# Mutating a minibinder against a DUF1579 protein

A tryptophan, with its broad indole ring, sits on a loop at the binding site of this target, a DUF1579 domain-containing protein from Micrococcales. The binder is a helical protein of 93 residues. All complexes here are computer models, and all outcomes are predictions rather than measurements.

Target sequence: MNAQPILRLGFLLGTFEGIERMHASAWAPGGPAASVVVGRSEMNGDIVVQSYEQRRNGAASFRMFIVWMIHPDTGEVLHYGFDSAGFPADPPARGSWSGDKLTLVRVTPRGHSRLVVNEEPDGWAWSKSFRVRPEDDWSPVFDARFRIPGTADEQVDGG

Starting binder: EDVIETFEEIMDAFPDFDPQQLINIFDQRLEKLNLKELEEVRKFFEKRKKEVSEKLKKNPGDEDLQYELALVKYVLQLIAIFMKEKEEEEKAR

Computed backbone of the complex, before any changes:
């Protein structure tokens, strides 16, 4: 009927540079990462696709291809991810807006991941949490802020 | 502690972690290793890759084995990257 639900994902369109933080775990202290993500509208505006590349140590990359869509019957936001590491494909994350935040949950045999996404003045952000069992508290995994190239880095860390 | 023991413990616990957490854990742990340690860890994961691959041939649809194989292959790629980086550092001295 109305294409407006997919238009709420319009903030994902374009090229963005990511400043990322991996949260500490029992096995590692966490730390920074950088990324580039490119979002495009496809299939006559019916879906949004993203190409994501994380860079570590200037050479290595972890890459994902991401598809966003709106379920035509339920209105749920669906998030499909495919990685360059070859992990088996998981079911889509599913969710909806609550105010200005989009919250999605992916249920897999390994546990649950929660993705929270929100628009910001010159970009957008997402955070990821994980739990092994549905009764467990969410443990933070990852935070990222994405900015249009040239806007985020002009604070001049002396780059 | 023995460098292999740490990676064995991670591989015993890996089903309880998000894939992105695992990738970051390995990235941080491998970054600290010297070339000798990286070679030892590489051999450990090559052996693990062979073992999982053989099990997967017997049960091709086993998603746990598919997941482990993908993780092992990715870790081996990281090891190769870090070994190249450490070799370049030695040349720069």
């Amino acid at each position: 009927m109305n294409a407006q639900p997919i238009l709420r994902l319009g903030f994902l369109l374009g090229t963005f540079e990511g400043i990322e933080r991996m949260h500490a775990s029992a096995w590692a202290p966490g730390g920074p990462a950088a990324s580039v993500v490119v979002g495009r509208s496809e299939m006559n505006g019916d879906i949004v696709v993203q190409s994501y590349e994380q860079r570590r140590n200037g050479a290595a990359s972890f890459r994902m291809f991401i598809v966003w869509m709106i379920h035509p019957d339920t209105g749920e936001v669906l998030h499909y991810g495919f990685d360059s590491a070859g992990f088996p494909a998981d079911p889509p994350a599913r969710g909806s807006w609550s105010g200005d935040k989009l919250t999605l949950v992916r249920v897999t045999p390994r546990g649950h991941s929660r993705l929270v996404v929100n628009e910001e003045p010159d970009g957008w952000a997402w955070s990821k949490s994980f739990r092994v069992r549905p009764e467990d508290d969410w443990s933070p995994v990852f935070d990222a802020r994405f900015r249009i190239p040239g806007t985020a880095d002009e604070q001049v860390d002396g780059g | 502690e023995d460098v292999i023991e740490t990676f064995e413990e991670i591989m015993d616990a890996f089903p309880d972690f998000d894939p992105q957490q695992l990738i970051n854990i390995f990235d941080q742990r491998l970054e600290k290793l010297n070339l000798k340690e990286l070679e030892e860890v590489r051999k450990f994961f090559e052996k693990r890759k062979k073992e999982v691959s053989e099990k997967l041939k017997k049960n091709p649809g086993d998603e746990d084995l598919q997941y482990e194989l993908a993780l092992v292959k990715y870790v081996l790629q990281l090891i190769a990257i870090f070994m190249k980086e450490k070799e370049e550092e030695e040349k720069a001295r």

Each variant is built on, and compared with, the best design so far, called the incumbent. Mutations always refer to the binder.

## P19Y and I23L

Does this variant gain or lose predicted affinity?

Result: It loses a great deal. In the incumbent's helix 2, Pro19 rests against target Phe87 and Ile23 against target Phe62, but the variant has no reliable pose. A bulky tyrosine or a differently branched leucine may fit poorly against these rings.

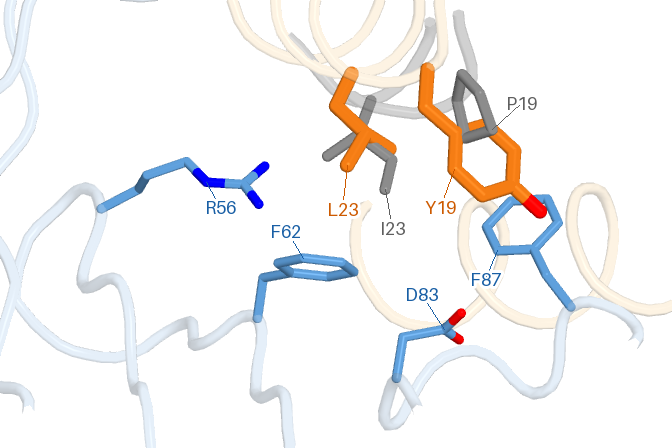
P19Y and I23L, laid onto the earlier pose near target Phe62 and Phe87, with old side chains gray, new ones orange and target residues blue. Only one of the repeated predictions is pictured each time, with dashes for its possible hydrogen bonds; only those that persist from model to model count as bonds in the text.

## Q20W and Q28I

Do these mutations sacrifice modelled binding strength?

Result: No, strength is about preserved. Binder position 20 trades a hydrogen bond to target Lys128 for packing against Tyr52, Phe62 and Met64, keeping Phe142. Also in helix 2, Ile28 retains target Ala28 and Pro29 but loses the backbone hydrogen bond to Gly30. Added packing may offset the lost bonds. The incumbent stays.

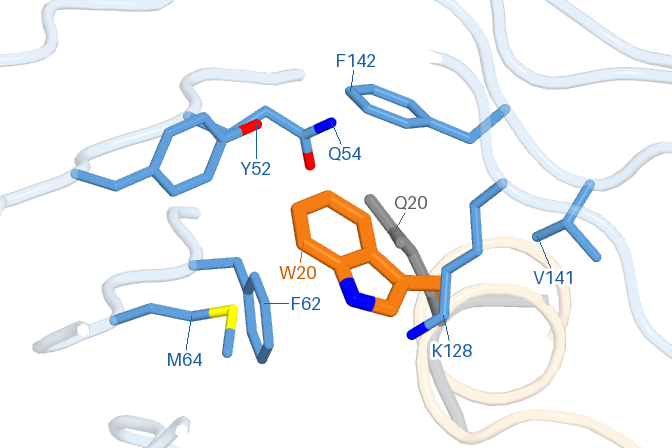
Q20W with target Tyr52, Phe62, Met64, Lys128 and Phe142.

## E31N and D64L

By our best estimate, does this pair strengthen, weaken or preserve binding?

Result: It roughly preserves predicted binding, and is not kept. Binder Glu31 in helix 2 only grazes target Asn57, and Asn31 has no lasting contact. In helix 4, Asp64 has no steady partner and Leu64 merely brushes target Arg110. Both positions seem peripheral.

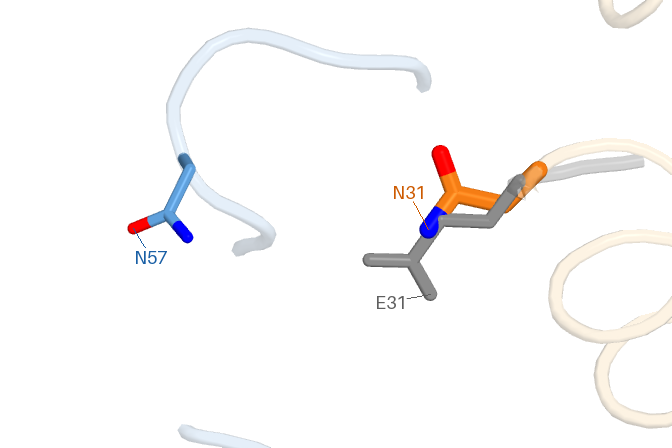
E31N beside target Asn57.

## I25H and E85H

Do these mutations render the binder less effective in the model?

Result: Yes, far less effective. Binder Ile25 in helix 2 lies against target Trp27 and Ala28, while Glu85 in helix 4 hardly reaches target Asn57. The variant finds no convincing pose. A polar histidine on the tryptophan patch is the likelier cause, though it is not tested alone.

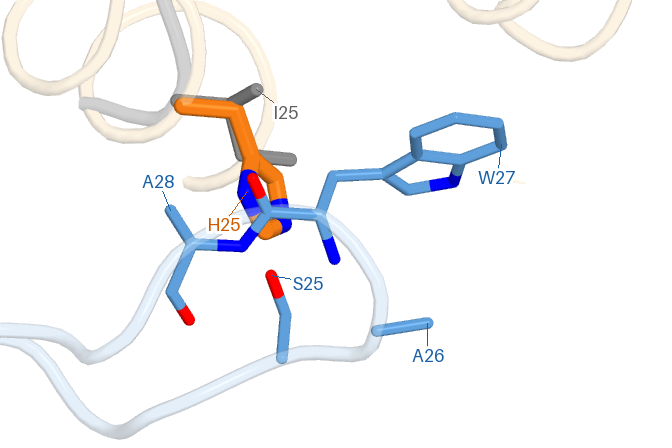
I25H, laid onto the earlier pose beside target Trp27 and Ala28.

## F17Y

For predicted binding, is this variant an upgrade or a downgrade?

Result: An upgrade, and the new incumbent. Binder Phe17, in the loop before helix 2, packs against target Trp27. Tyrosine keeps that packing and adds a hydrogen bond to the same residue. Its hydroxyl plausibly helps by adding a polar link without giving up the ring.

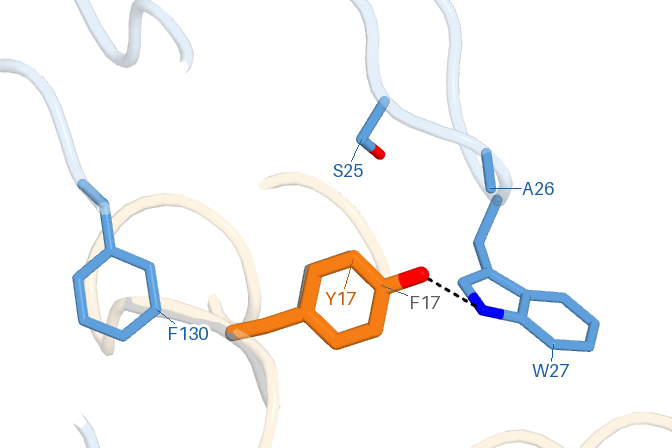
F17Y with target Ser25, Ala26, Trp27 and Phe130.

## Y67F

Does this variant gain or lose computed affinity relative to the incumbent?

Result: It loses affinity and is set aside. In binder helix 4, either ring lies against target Phe87 and Arg110. The mutation removes only a hydroxyl, and the contacts do not explain the drop.

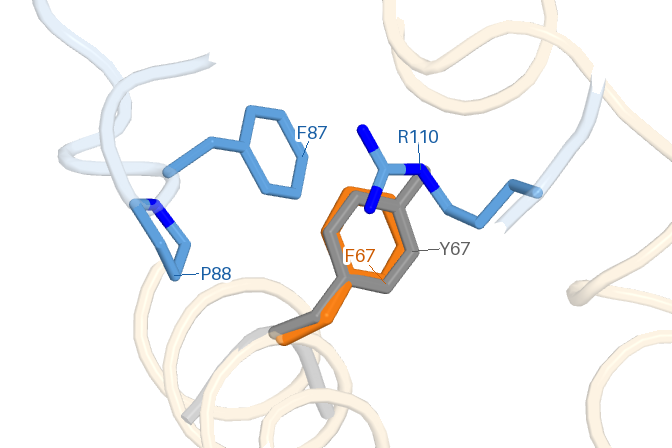
Y67F with target Phe87, Pro88 and Arg110.

## P19N

Does this mutation sacrifice predicted binding strength?

Result: No, strength is essentially preserved. Binder Asn19 meets target Phe87 just as proline does, suggesting that a compact polar side chain also fits at the start of helix 2. The incumbent is unchanged.

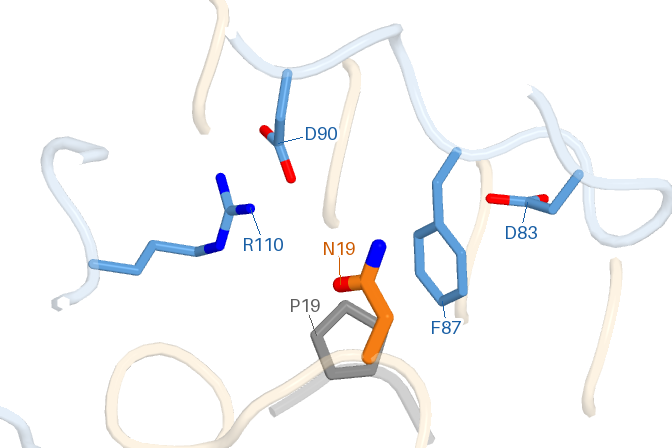
P19N with target Asp83, Phe87, Asp90 and Arg110.

## Q20E and Q28R

Should we expect this pair to strengthen, weaken or preserve binding?

Result: It weakens binding sharply, by this estimate. Binder Gln20 packs against target Phe62 and Phe142 and hydrogen-bonds to Lys128, while binder Gln28 touches target Ala28. No dependable pose survives. Both positions tolerate nonpolar replacements, so charge against these largely nonpolar surfaces may be the problem, although either mutation could be responsible.

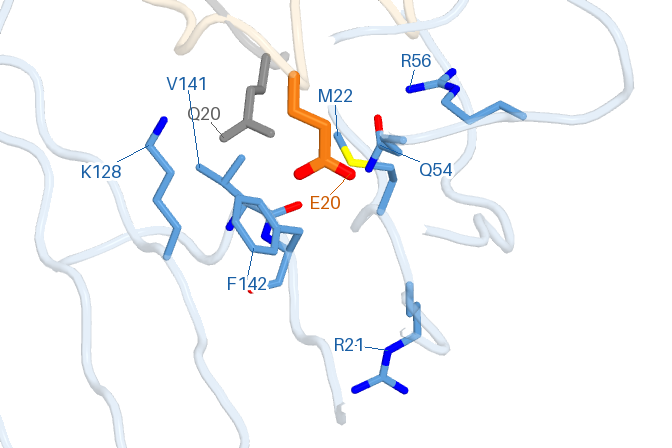
Q20E, laid onto the earlier pose near target Arg56, Lys128 and Phe142.

## E85D

Does this mutation make the modelled binder less effective?

Result: No; it is about equally effective, and is not kept. Binder Glu85 skims target Gly58, and the shorter aspartate skims Ala59. With so little contact, side-chain length probably matters little here.

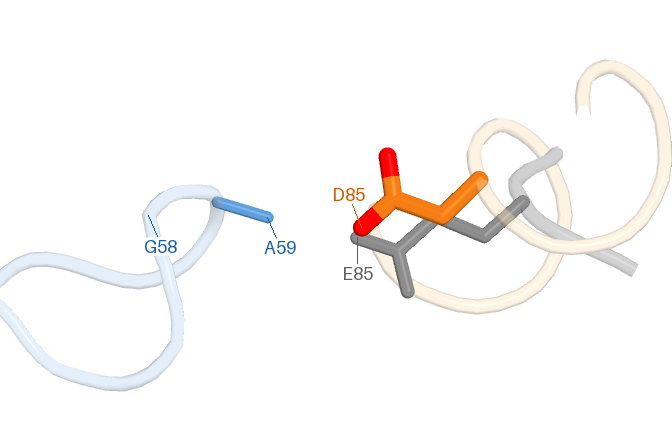
E85D beside target Gly58 and Ala59.

## P19N and E63Y

Is this variant a predicted upgrade or downgrade?

Result: An upgrade, and both mutations carry forward. Binder Glu63 in helix 4 scarcely reaches target Pro109, whereas Tyr63 packs against Pro88, Pro109 and Arg110 and hydrogen-bonds to Asp90. Binder Asn19 keeps target Phe87 and bonds to Lys128, and the binder backbone at Phe14 and Tyr17 now bonds to target Arg110.

Since P19N alone is neutral on the same incumbent, the tyrosine probably drives the gain, perhaps with help from asparagine. Its ring suits flat proline surfaces, and its hydroxyl suits a carboxylate.

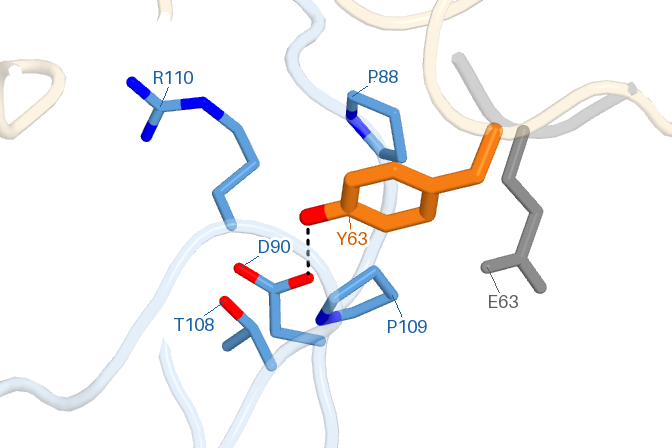
E63Y with target Pro88, Asp90, Pro109 and Arg110.

## N24D and Q28Y

Does this variant gain or lose modelled affinity?

Result: It gains affinity and becomes the incumbent. In helix 2, Asp24 keeps asparagine's contact with target Met22 and adds a salt bridge to Arg56. Binder Tyr28 covers target Ala28 and Pro29, without glutamine's bond to the Gly30 backbone. Elsewhere, binder Asp27 gains a bond to the target Gly58 backbone, while binder Tyr17 loses its bond to target Trp27. Charge pairing and ring packing are both plausible benefits, and this variant cannot separate them.

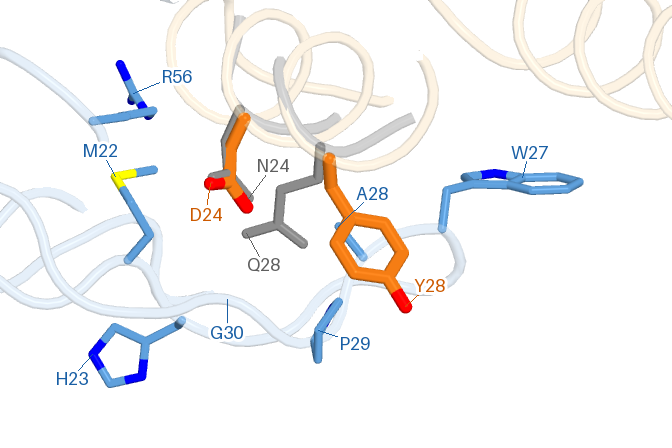
N24D and Q28Y with target Met22, Ala28, Pro29, Gly30 and Arg56.

## E9L

Does this mutation sacrifice computed binding strength?

Result: No, strength holds about level. In binder helix 1, glutamate and leucine both lean on target Trp27, so the carbon part of the side chain may be all that is needed. Binder Tyr17 regains its hydrogen bond there without evident benefit. The incumbent stays.

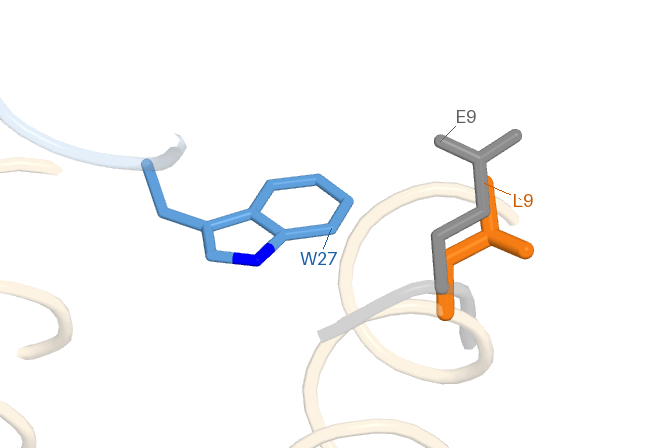
E9L beside target Trp27.

## P15N and Y67F

What is our best estimate: does this pair strengthen, weaken or preserve binding?

Result: It roughly preserves predicted binding, and neither mutation is kept. Binder Pro15 in helix 1 brushes target Arg110 and Val132, while Asn15 hydrogen-bonds to Arg110. Binder Phe67 retains tyrosine's packing against target Phe87, Pro88 and Arg110. The new bond might offset a cost of Y67F, or that cost may have faded in this incumbent.

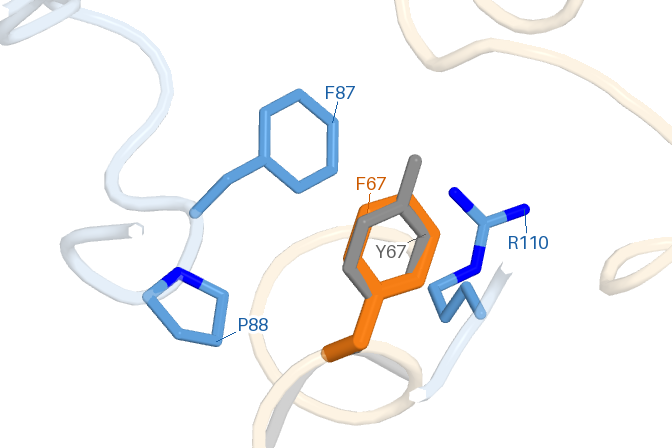
Y67F with target Phe87, Pro88 and Arg110.

## D27L and E31T

Are these mutations expected to render the binder less effective?

Result: Yes, much less effective in the model. Binder Asp27 in helix 2 lies against target Arg56 and hydrogen-bonds to the backbone of Gly58, Ala59 and Ala60; binder Glu31 only grazes that loop. The variant has no trustworthy pose. Leucine's side chain cannot make those bonds, so D27L is the stronger suspect, though it is not isolated.

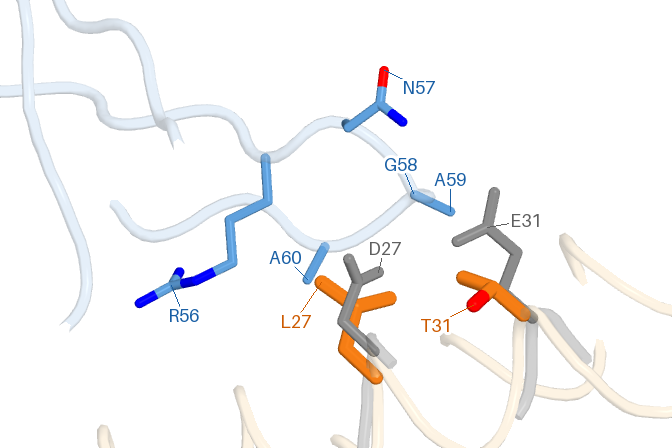
D27L and E31T, laid onto the earlier pose along the target loop from Arg56 to Ala60.

## E9M and F14P

For computed binding, is this variant an upgrade or a downgrade?

Result: A steep downgrade. Binder Met9 still touches target Trp27, but Pro14 loses the backbone bond that Phe14 makes to target Arg110. Binder Asp27 also lets go of target Gly58. Since position 9 tolerates leucine, a likely explanation is that proline distorts helix 1 or leaves a gap where the ring was.

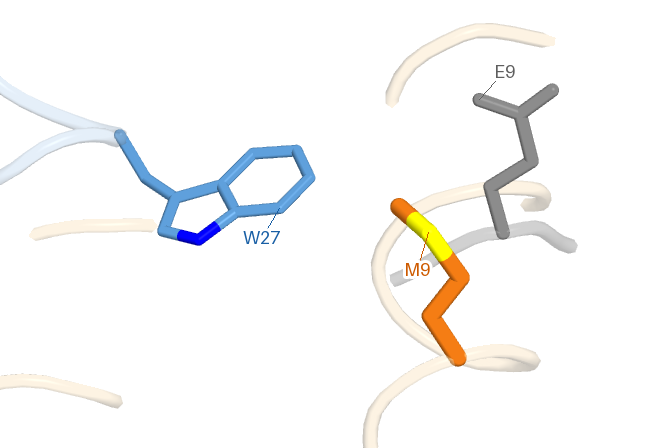
E9M beside target Trp27, with the old binder laid onto the new pose.

## R29Q and Y67F

Does this variant gain or lose predicted affinity?

Result: Neither; affinity is roughly conserved, and the incumbent stays. In binder helix 2, Gln29 bonds to the target Trp27 backbone as arginine does, so positive charge seems unnecessary. Binder Phe67 again keeps target Phe87, Pro88 and Arg110, and the contacts leave its earlier penalty unexplained.

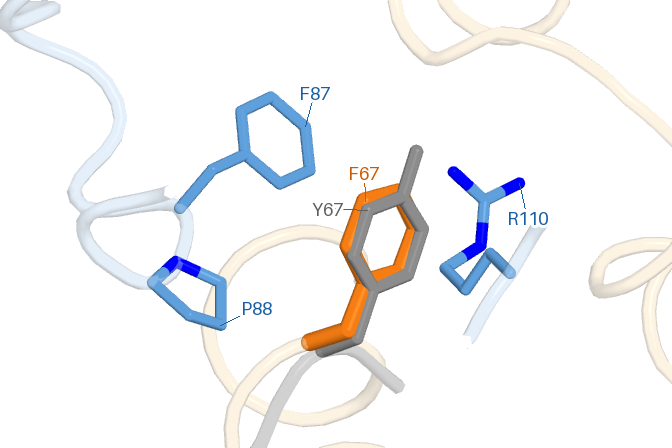
Y67F beside target Phe87, Pro88 and Arg110.

## The overall best design

The best design carries F17Y, P19N, N24D, Q28Y and E63Y. It is predicted to bind far better than the starting binder, with a confidently modelled interface.

Final binder: EDVIETFEEIMDAFPDYDNQQLIDIFDYRLEKLNLKELEEVRKFFEKRKKEVSEKLKKNPGDYDLQYELALVKYVLQLIAIFMKEKEEEEKAR

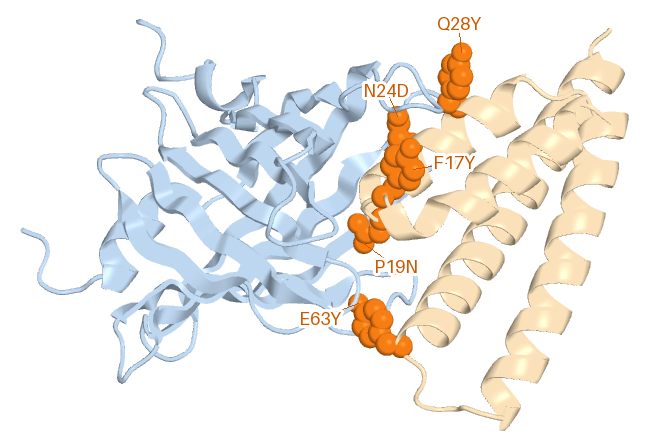
The whole final complex, target pale blue and binder pale orange, with side chains that differ from the start as orange spheres.

## What this target wants

The predictions favor largely nonpolar cover for target Trp27, supplied by binder Ile10, Ile25 and a tyrosine at 17. They also favor aromatic rings along the target's Phe87, Pro88 and Arg110 surface: tyrosine at binder position 63, which reaches target Asp90, and tyrosine as the safer choice at 67. Compact binder Asn19 fits beside target Phe87.

Around target Arg56, the models favor aspartates, with binder Asp24 pairing with its charge and Asp27 holding the neighboring loop backbone. Uncharged side chains suit binder positions 20 and 23, facing target Phe62, and 28, facing target Pro29. Binder positions 9, 29 and 85 accept some substitutions without predicted gain.

The changes to avoid are suspects from paired mutations: a large ring at binder position 19 or leucine at 23, new charges at 20 and 28, histidine at 25, a nonpolar residue at 27, and proline at 14.